# Shaping a minibinder against a lytic transglycosylase

The target is a lytic transglycosylase domain-containing protein from a Chloroflexota bacterium, possibly represented here by just one domain. The site is mostly loop, bordered by short stretches of helix, and mixes hydrophobic side chains with polar and charged ones.

Target sequence: MIVAATPPAPAPKPIAPPAFTPPPPGSGGDGLAAIYAVFGNSPGLSWALRVANCESHYNPLAVNRSSGASGLFQFMPATWNANFPGQNIWDPYAQARGALVFYNAGRQSAWTCK

Starting binder, 76 residues: QMSWREFYRQMHEALRSSSSPRLREAAEIARREYLAAGGDDSPRSFFRAARRASEAAGLPLFASPSGRSPPSDLPQ

A model of the two together, with the target as the first chain:
């Protein structure tokens, strides 16, 4: 199966509403640290901070009781196991790496949080 | 497919191996609560452990927004 090439991030920065100020690096727990470590030099950093805040409030233990979506970026366990076998869904660094893979593949629409 | 017991085991392992002393303490709380709920392959035992571990770590257990579930084969 041929996977389509991941489009690069848009060159111009969007004018973001002033309502969200990302927490500074090193200011939080394991979830926030993982996002900065994985996305630190990626054009997806602000996207990752916004989505993880909305999805889990940076809690690597977050879980949706009805769907089972889990962890920092609320991956569904079936999706997680299919794409990242052997990785721990509760590990915030694995979650951030998984989110970066999806971001680079242009699959940001998988998350309804913006 | 991952069972609820394996789901718990991975959560406990992630907490236990954390560099945060607070999360390592939450691992012990998760283990005790999981066993107290029955330690079985059920969502009841898992969610009790997860909720108590999150409370101990000062992290609220977060549910997704109502009515906006993503497709089951993709992340939220």
């Amino acid at each position: 199966m041929i996977v389509a090439a991941t489009p690069p991030a848009p060159a111009p920065k969007p004018i973001a509403p002033p309502a969200f100020t990302p927490p500074p690096p090193g200011s939080g727990g394991d979830g926030l640290a993982a996002i900065y470590a994985v996305f630190g030099n990626s054009p997806g950093l602000s996207w990752a901070l916004r989505v993880a805040n909305c999805e889990s409030h940076y809690n690597p233990l977050a879980v949706n009781r009805s769907s089972g979506a889990s962890g920092l970026f609320q991956f569904m366990p079936a999706t997680w196991n299919a794409n990242f076998p052997g990785q721990n869904i509760w590990d915030p660094y694995a979650q951030a790496r998984g989110a970066l893979v999806f971001y680079n593949a242009g699959r940001q629409s998988a998350w309804t949080c913006k | 497919q991952m069972s609820w017991r394996e789901f718990y085991r991975q959560m406990h392992e992630a907490l236990r191996s954390s560099s945060s002393p607070r999360l390592r303490e939450a691992a012990e709380i998760a283990r005790r609560e999981y066993l107290a709920a029955g330690g079985d392959d059920s969502p009841r035992s898992f969610f009790r452990a997860a909720r108590r571990a999150s409370e101990a770590a000062g992290l609220p257990l977060f549910a997704s927004p109502s009515g906006r579930s993503p497709p089951s084969d993709l992340p939220q």

Every structure and binding effect described here comes from computation, with nothing measured. Each mutant is built on the best design so far, the incumbent, and compared with it. Edits always refer to binder residues.

## Helix 3 and the tail

Problem: Should the A53->F mutant be considered a downgrade from the incumbent?

Solution: Yes, a predicted downgrade, so the starting design stays. Binder A53, in helix 3, only grazes target L61. Phenylalanine could offer that leucine more hydrophobic surface, but the mutant has no reliable modelled pose. There may be too little room for a ring.

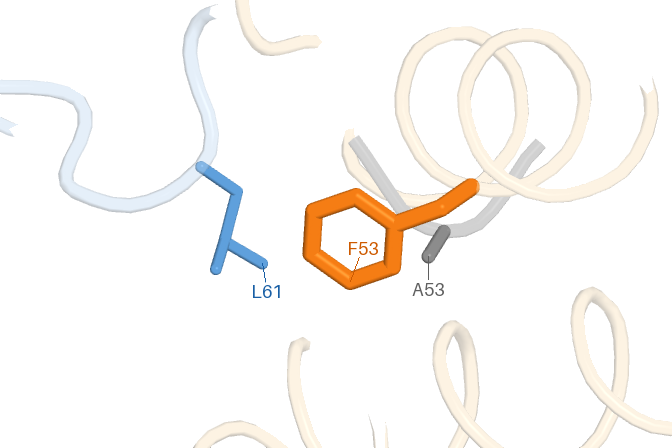
A53->F beside target L61, with the old side chain in gray, the new one in orange and target residues in blue. Dashes in these pictures mark polar contacts in a single prediction; some don't hold up in repeat predictions, and the text doesn't count them.

Problem: Describe the change in predicted affinity resulting from R68->Y.

Solution: It probably falls, and the edit is dropped. Binder R68, in helix 4, brushes target T112. Tyrosine replaces a flexible, charged side chain with a stiff aromatic one, and the binder can no longer be placed with confidence. So faint an original contact explains little.

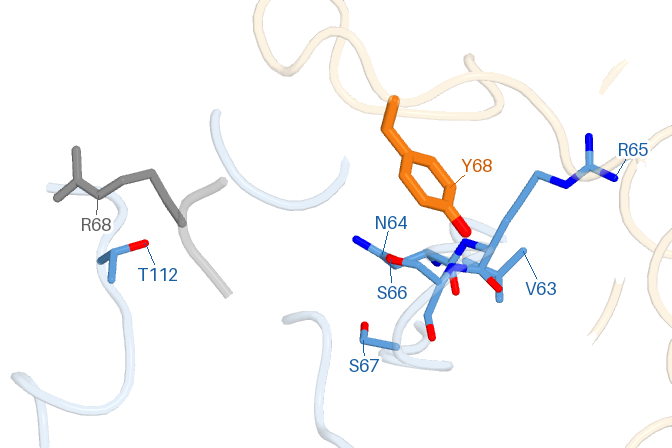
R68->Y laid onto the earlier pose, near target V63 through S67 and T112.

Problem: Is the interaction with the target likely to be reinforced by S18->N/F47->G/P75->Y?

Solution: No, it is likely to be badly undermined, and the incumbent stands. Binder S18, in a loop, skims target D30; F47, in helix 3, rests against target V63 and R65; and P75, in the tail, meets target F102. No dependable pose emerges for the mutant. Glycine both removes a ring and tends to loosen helices, making it a plausible culprit, though the edits cannot be separated.

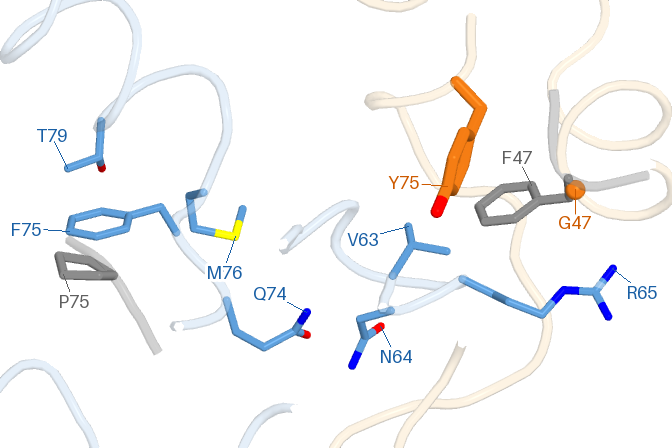
P75->Y and F47->G laid onto the earlier pose, with target residues including V63, R65, F75 and M76.

## Around target W90

Problem: Suppose F7->W were introduced into the binder. What would happen to its binding?

Solution: It would probably weaken, so F7 stays. This helix 1 residue lies against target P77 and W90 and forms a backbone hydrogen bond with W90. With tryptophan, the pose becomes uncertain, suggesting that the larger ring system is hard to accommodate.

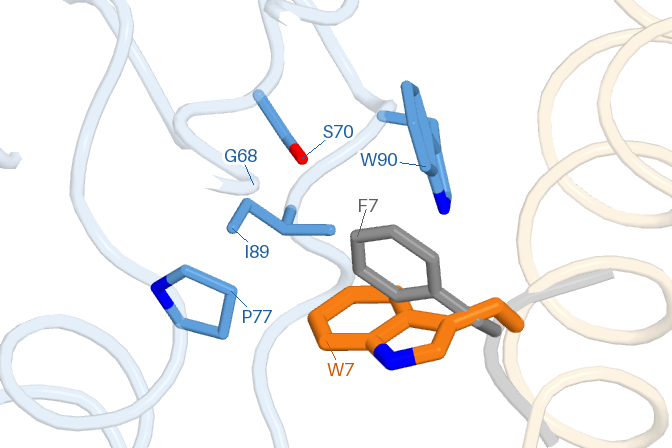
F7->W near target P77, I89 and W90.

Problem: Is the F7->N/F46->M/Q76->E mutant predicted to bind better, worse or the same as the incumbent?

Solution: About the same, and it is not adopted. In a shifted pose, binder N7 gives up target P77 but still leans on target W90 and hydrogen bonds to it. In helix 3, M46 keeps the contact F46 has with W90 while losing target V63. Neither residue at the binder's tip, Q76 or E76, engages steadily. Gains and losses may cancel.

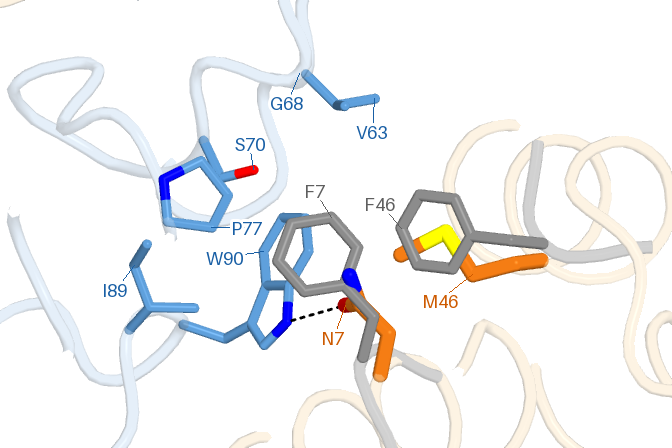
F7->N and F46->M with target V63, P77 and W90.

Problem: Would the F7->Q mutant count as a downgrade?

Solution: No, it is predicted to be a lateral move, and the incumbent remains. Binder Q7 only brushes target W90, without the P77 packing or backbone hydrogen bond of F7. Since this costs so little, an aromatic ring seems dispensable here.

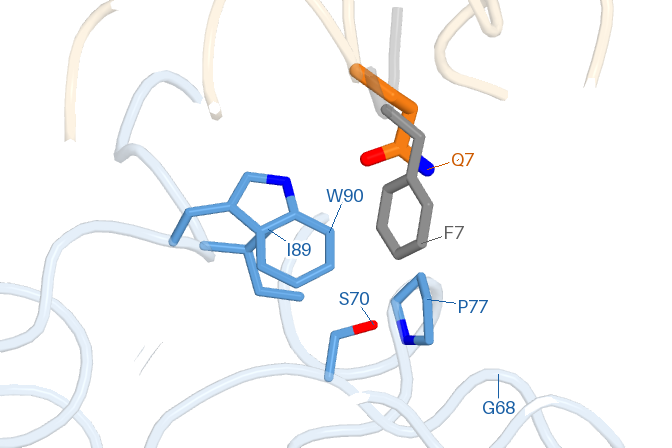
F7->Q near target P77 and W90.

Problem: How does predicted affinity change with F46->W?

Solution: It falls steeply, and F46 is retained. This binder residue bridges target V63 and W90, whereas the tryptophan mutant finds no convincing pose. Methionine is tolerated here alongside other edits, so the likelier trouble is excess bulk between the two hydrophobic partners.

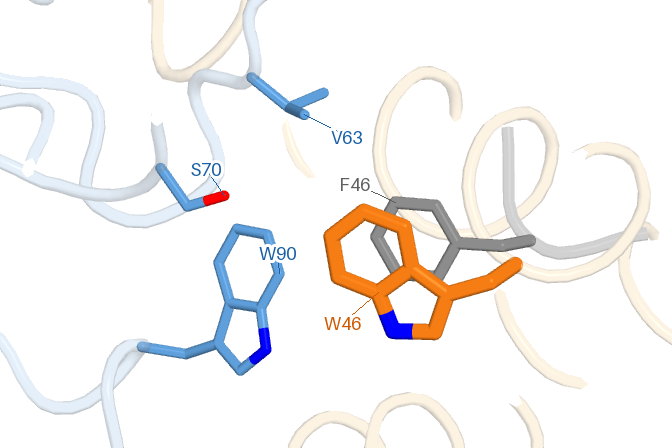
F46->W laid onto the earlier pose, with target V63, S70 and W90.

## The D30 edge and the flanking loops

Problem: Is S20->E/L23->A/L74->N likely to reinforce the interaction?

Solution: No, it likely undermines it, and the edits are discarded. Binder S20, in a loop, grazes target D30, while L23 in helix 2 sits against that residue and L74 in the tail meets target A110. The mutant's placement is unreliable. Glutamate near aspartate could repel, and replacing both leucines removes hydrophobic surface, but no single cause is isolated.

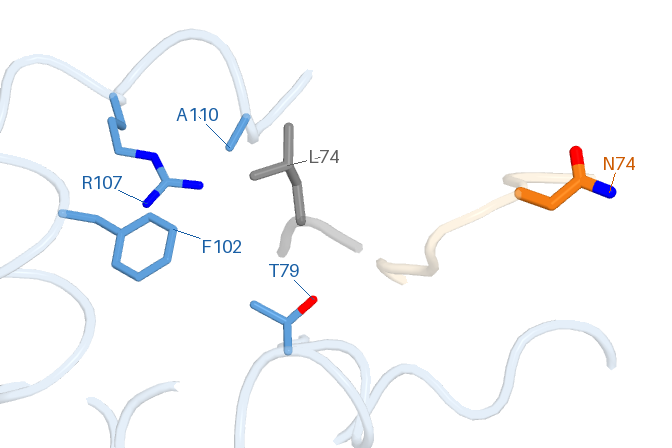
L74->N laid onto the earlier pose, with target T79, F102, R107 and A110.

Problem: What would happen to binding if M11->L/S54->V/Q76->I were introduced?

Solution: It would probably weaken greatly, so nothing is carried forward. Binder M11, in helix 1, nestles against target L61 and W90. S54, in helix 3, lightly touches target N59 and L61, and Q76 has no regular partner. The mutant yields no trustworthy pose. Branched side chains may fit poorly at 11 or 54, although the blame cannot be assigned.

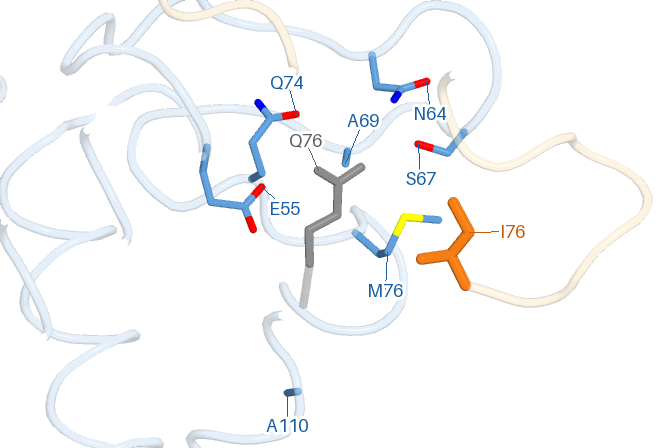
Q76->I laid onto the earlier pose, with target residues including E55, Q74, M76 and A110.

Problem: Can you tell me whether the L23->M mutant is better, worse or the same for binding?

Solution: Far better, by prediction, and it becomes the incumbent. Where binder L23 presses on target D30, M23 only skims D30 and P60. The pose moves: binder A63 gains a backbone-to-backbone hydrogen bond with target V63, binder P70 and P71 reach target A110, and binder F46 leaves V63. The flexible, unbranched methionine may let the whole binder settle more comfortably, since its own contacts hardly explain the gain.

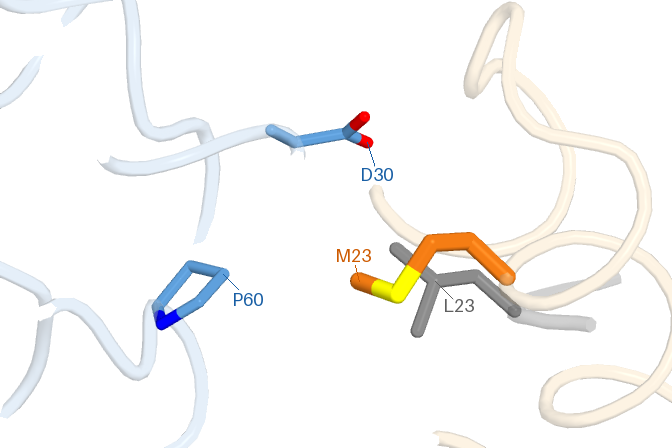
L23->M beside target D30 and P60.

Problem: Should S66->D be regarded as a downgrade from the incumbent?

Solution: Yes, it is a predicted downgrade, and the incumbent holds. Binder S66, in the long loop after helix 3, brushes the target's N64 and S66. Aspartate makes no lasting contact, and the shifted binder loses its A63 bond to target V63 and its P70 contact with target A110. The new charge may alter how the loop lies.

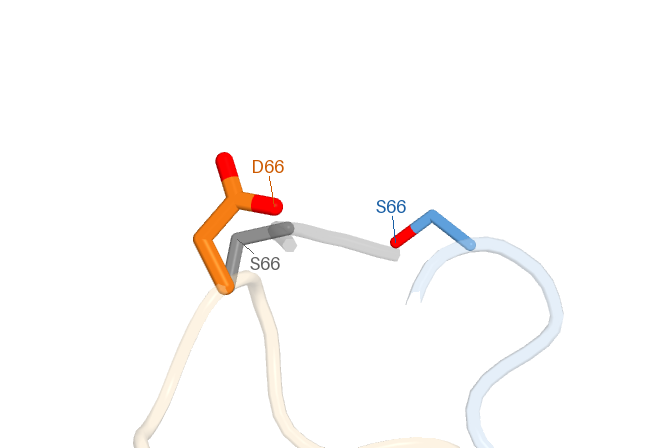
Binder S66->D near the target's own S66.

Problem: Describe what G67->D does to predicted affinity.

Solution: It holds roughly steady, and the edit is not kept. Binder G67, in the same loop, grazes target S67, while D67 has no stable partner. The pose shifts, and the binder's A63 bond to target V63 and P70 and P71 contacts with target A110 disappear. These contacts therefore seem expendable, and losing them is a weak explanation for the S66->D result.

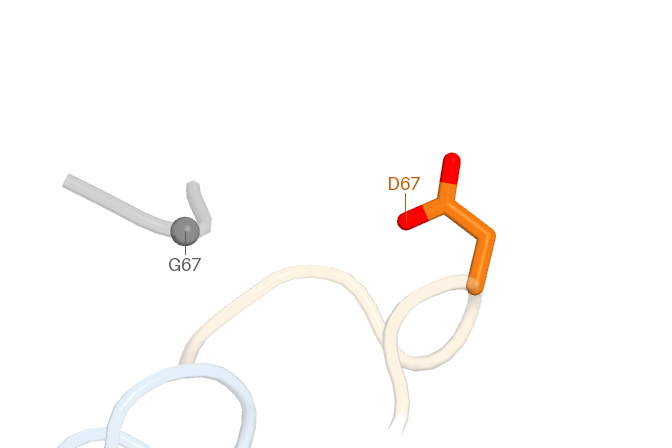
G67->D with the old binder laid onto the new pose and no target residue close enough to draw.

Problem: Is the interaction likely to be reinforced by M2->N/S20->Y/F47->E?

Solution: No, it is likely to be severely undermined, leaving the incumbent in place. Binder M2 and S20, both in loops, make glancing contact with target N81 and D30 respectively, while F47 covers target V63. The mutant cannot be positioned reliably. A carboxylate is a poor partner for valine, and this is another heavy predicted loss involving F47, though again among other edits.

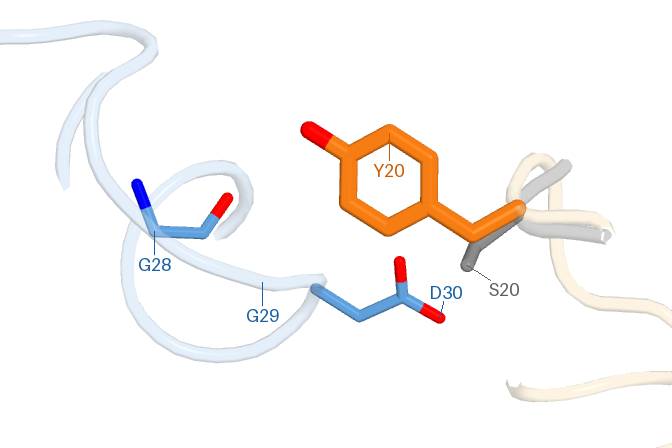
S20->Y laid onto the earlier pose, beside target G28, G29 and D30.

## Helix 1 along the target loops

Problem: Suppose the binder carried Q10->T. What would happen to its binding?

Solution: It would probably weaken, so Q10 stays. This helix 1 residue lies against target N88 and makes a backbone hydrogen bond with it. Threonine keeps the bond and adds one to target W90, but loses the packing. The pose shifts, bringing binder R51 near target R65 and removing the binder's A63 bond and P70 contact. Like-charge repulsion and lost packing may outweigh the new bond.

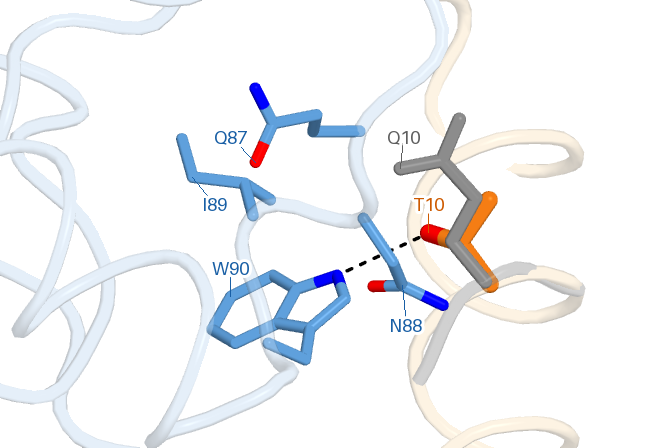
Q10->T with target Q87, N88, I89 and W90.

Problem: Is the L15->F mutant expected to bind better, worse or the same as the incumbent?

Solution: Far worse, and it is set aside. Binder L15, in helix 1, sits on target L61, and phenylalanine extends that contact to target P60 and W90. The binder moves, losing its A63, P70 and P71 contacts, but G67->D loses those harmlessly. The ring more plausibly wedges the central interface out of position despite touching more of the target.

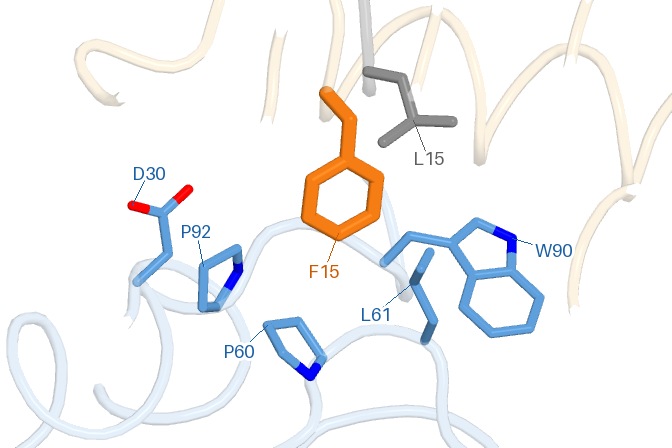
L15->F among target residues including P60, L61 and W90.

Problem: Should F7->N, on its own, be considered a downgrade?

Solution: No, it is a predicted upgrade and becomes the incumbent, joining L23->M. Binder N7 lets go of target P77, keeps the packing and backbone bond with target W90, and adds a side-chain hydrogen bond to W90. The pose shifts and binder A63 loses its bond to target V63. A compact amide seems to suit this spot, perhaps with a reach that the longer glutamine does not match. The earlier neutral result with N7 involves other edits and lacks M23.

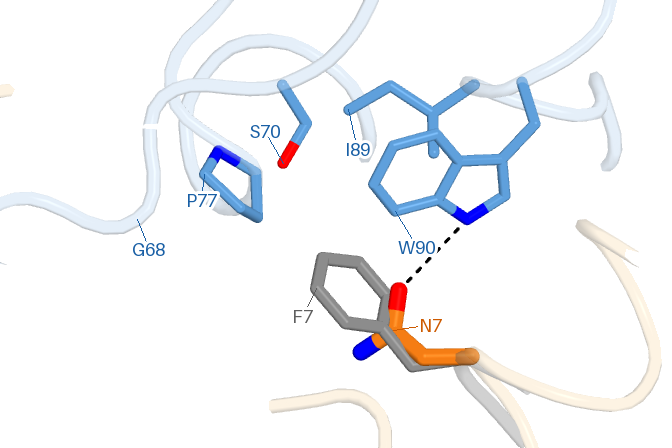
F7->N near target P77, I89 and W90.

## The long loop and the W90 contact

Problem: What change in predicted affinity results from P65->G/S66->D/P71->D?

Solution: It rises, and all three edits enter the incumbent. Binder positions 65 and 66 lie in the long loop and 71 in helix 4. None holds a steady target contact before or after, so contacts do not explain the gain. Removing prolines may relax this segment, but no edit can take the credit. S66->D alone is unfavorable in an earlier incumbent, so its effect may depend on context or be outweighed here.

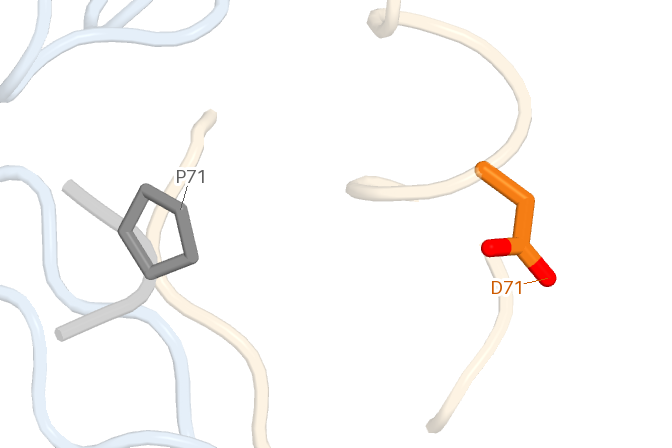
P71->D with the old binder laid onto the new pose and no target residue near enough to show.

Problem: Is N7->T likely to strengthen the interaction?

Solution: No, it likely undermines it greatly, and N7 is kept. In a shifted pose, binder T7 still rests on target W90, but a backbone hydrogen bond replaces the side-chain one. Phenylalanine and glutamine manage without that side-chain bond, so its loss may be only part of the cost. Threonine's branching close to the backbone could also sit badly in helix 1.

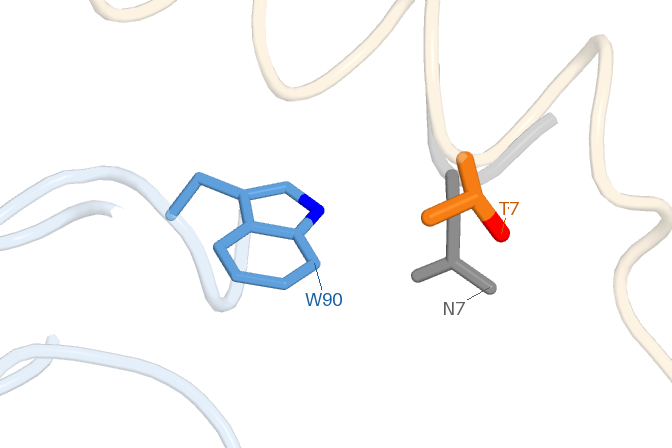
N7->T beside target W90.

Problem: Suppose P60->N were introduced. How would binding respond?

Solution: It would probably weaken sharply, so the incumbent is unchanged. Binder P60, in the loop after helix 3, lies against target H57 and forms a backbone hydrogen bond with target N59. Asparagine retains the bond but loses H57, and the pose moves. Proline likely supplies both a packing surface and a rigid backbone.

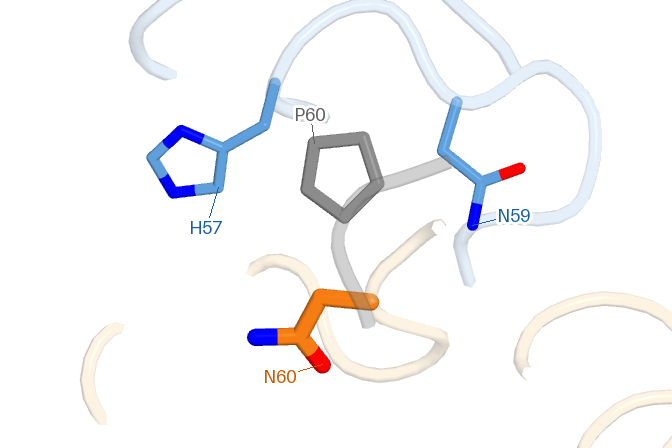
Binder P60->N with target H57 and N59.

## What the target wants from a binder

The best design carries F7->N/L23->M/P65->G/S66->D/P71->D. It has a confidently modelled interface and is predicted to bind far better than the start.

Its sequence: QMSWRENYRQMHEALRSSSSPRMREAAEIARREYLAAGGDDSPRSFFRAARRASEAAGLPLFASGDGRSPDSDLPQ

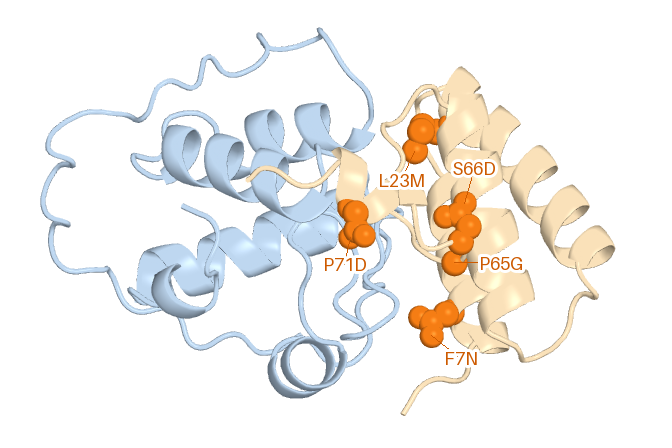
The whole final complex, with the target in pale blue, the binder in pale orange and side chains that differ from the start as orange spheres.

The predictions favor a close-fitting hydrophobic face over target L61, V63 and W90. Binder M11, A14 and L15 supply it from helix 1, and F46 and F47 from helix 3, with F47 also reaching target R65. Beside that face, they favor asparagine at binder position 7 to hydrogen bond with target W90, glutamine at 10 against target N88, and flexible methionine at 23 near target D30.

The modelled interface continues through binder L59, P60 and F62 along target E55 to A62, where proline is preferred to asparagine at binder position 60. Binder S18 and S54 hydrogen bond to target D30 and N59, though neither is tested alone. The segment from binder 65 to 71 appears to need no steady target contact.

The predictions disfavor larger aromatic side chains at binder positions 7, 15, 46 and 53, and threonine at 7 or 10. Less certainly, they argue against tyrosine at 68 and against removing the ring at 47. Against this target, they favor side chains that fit the available space over those that simply add contacts.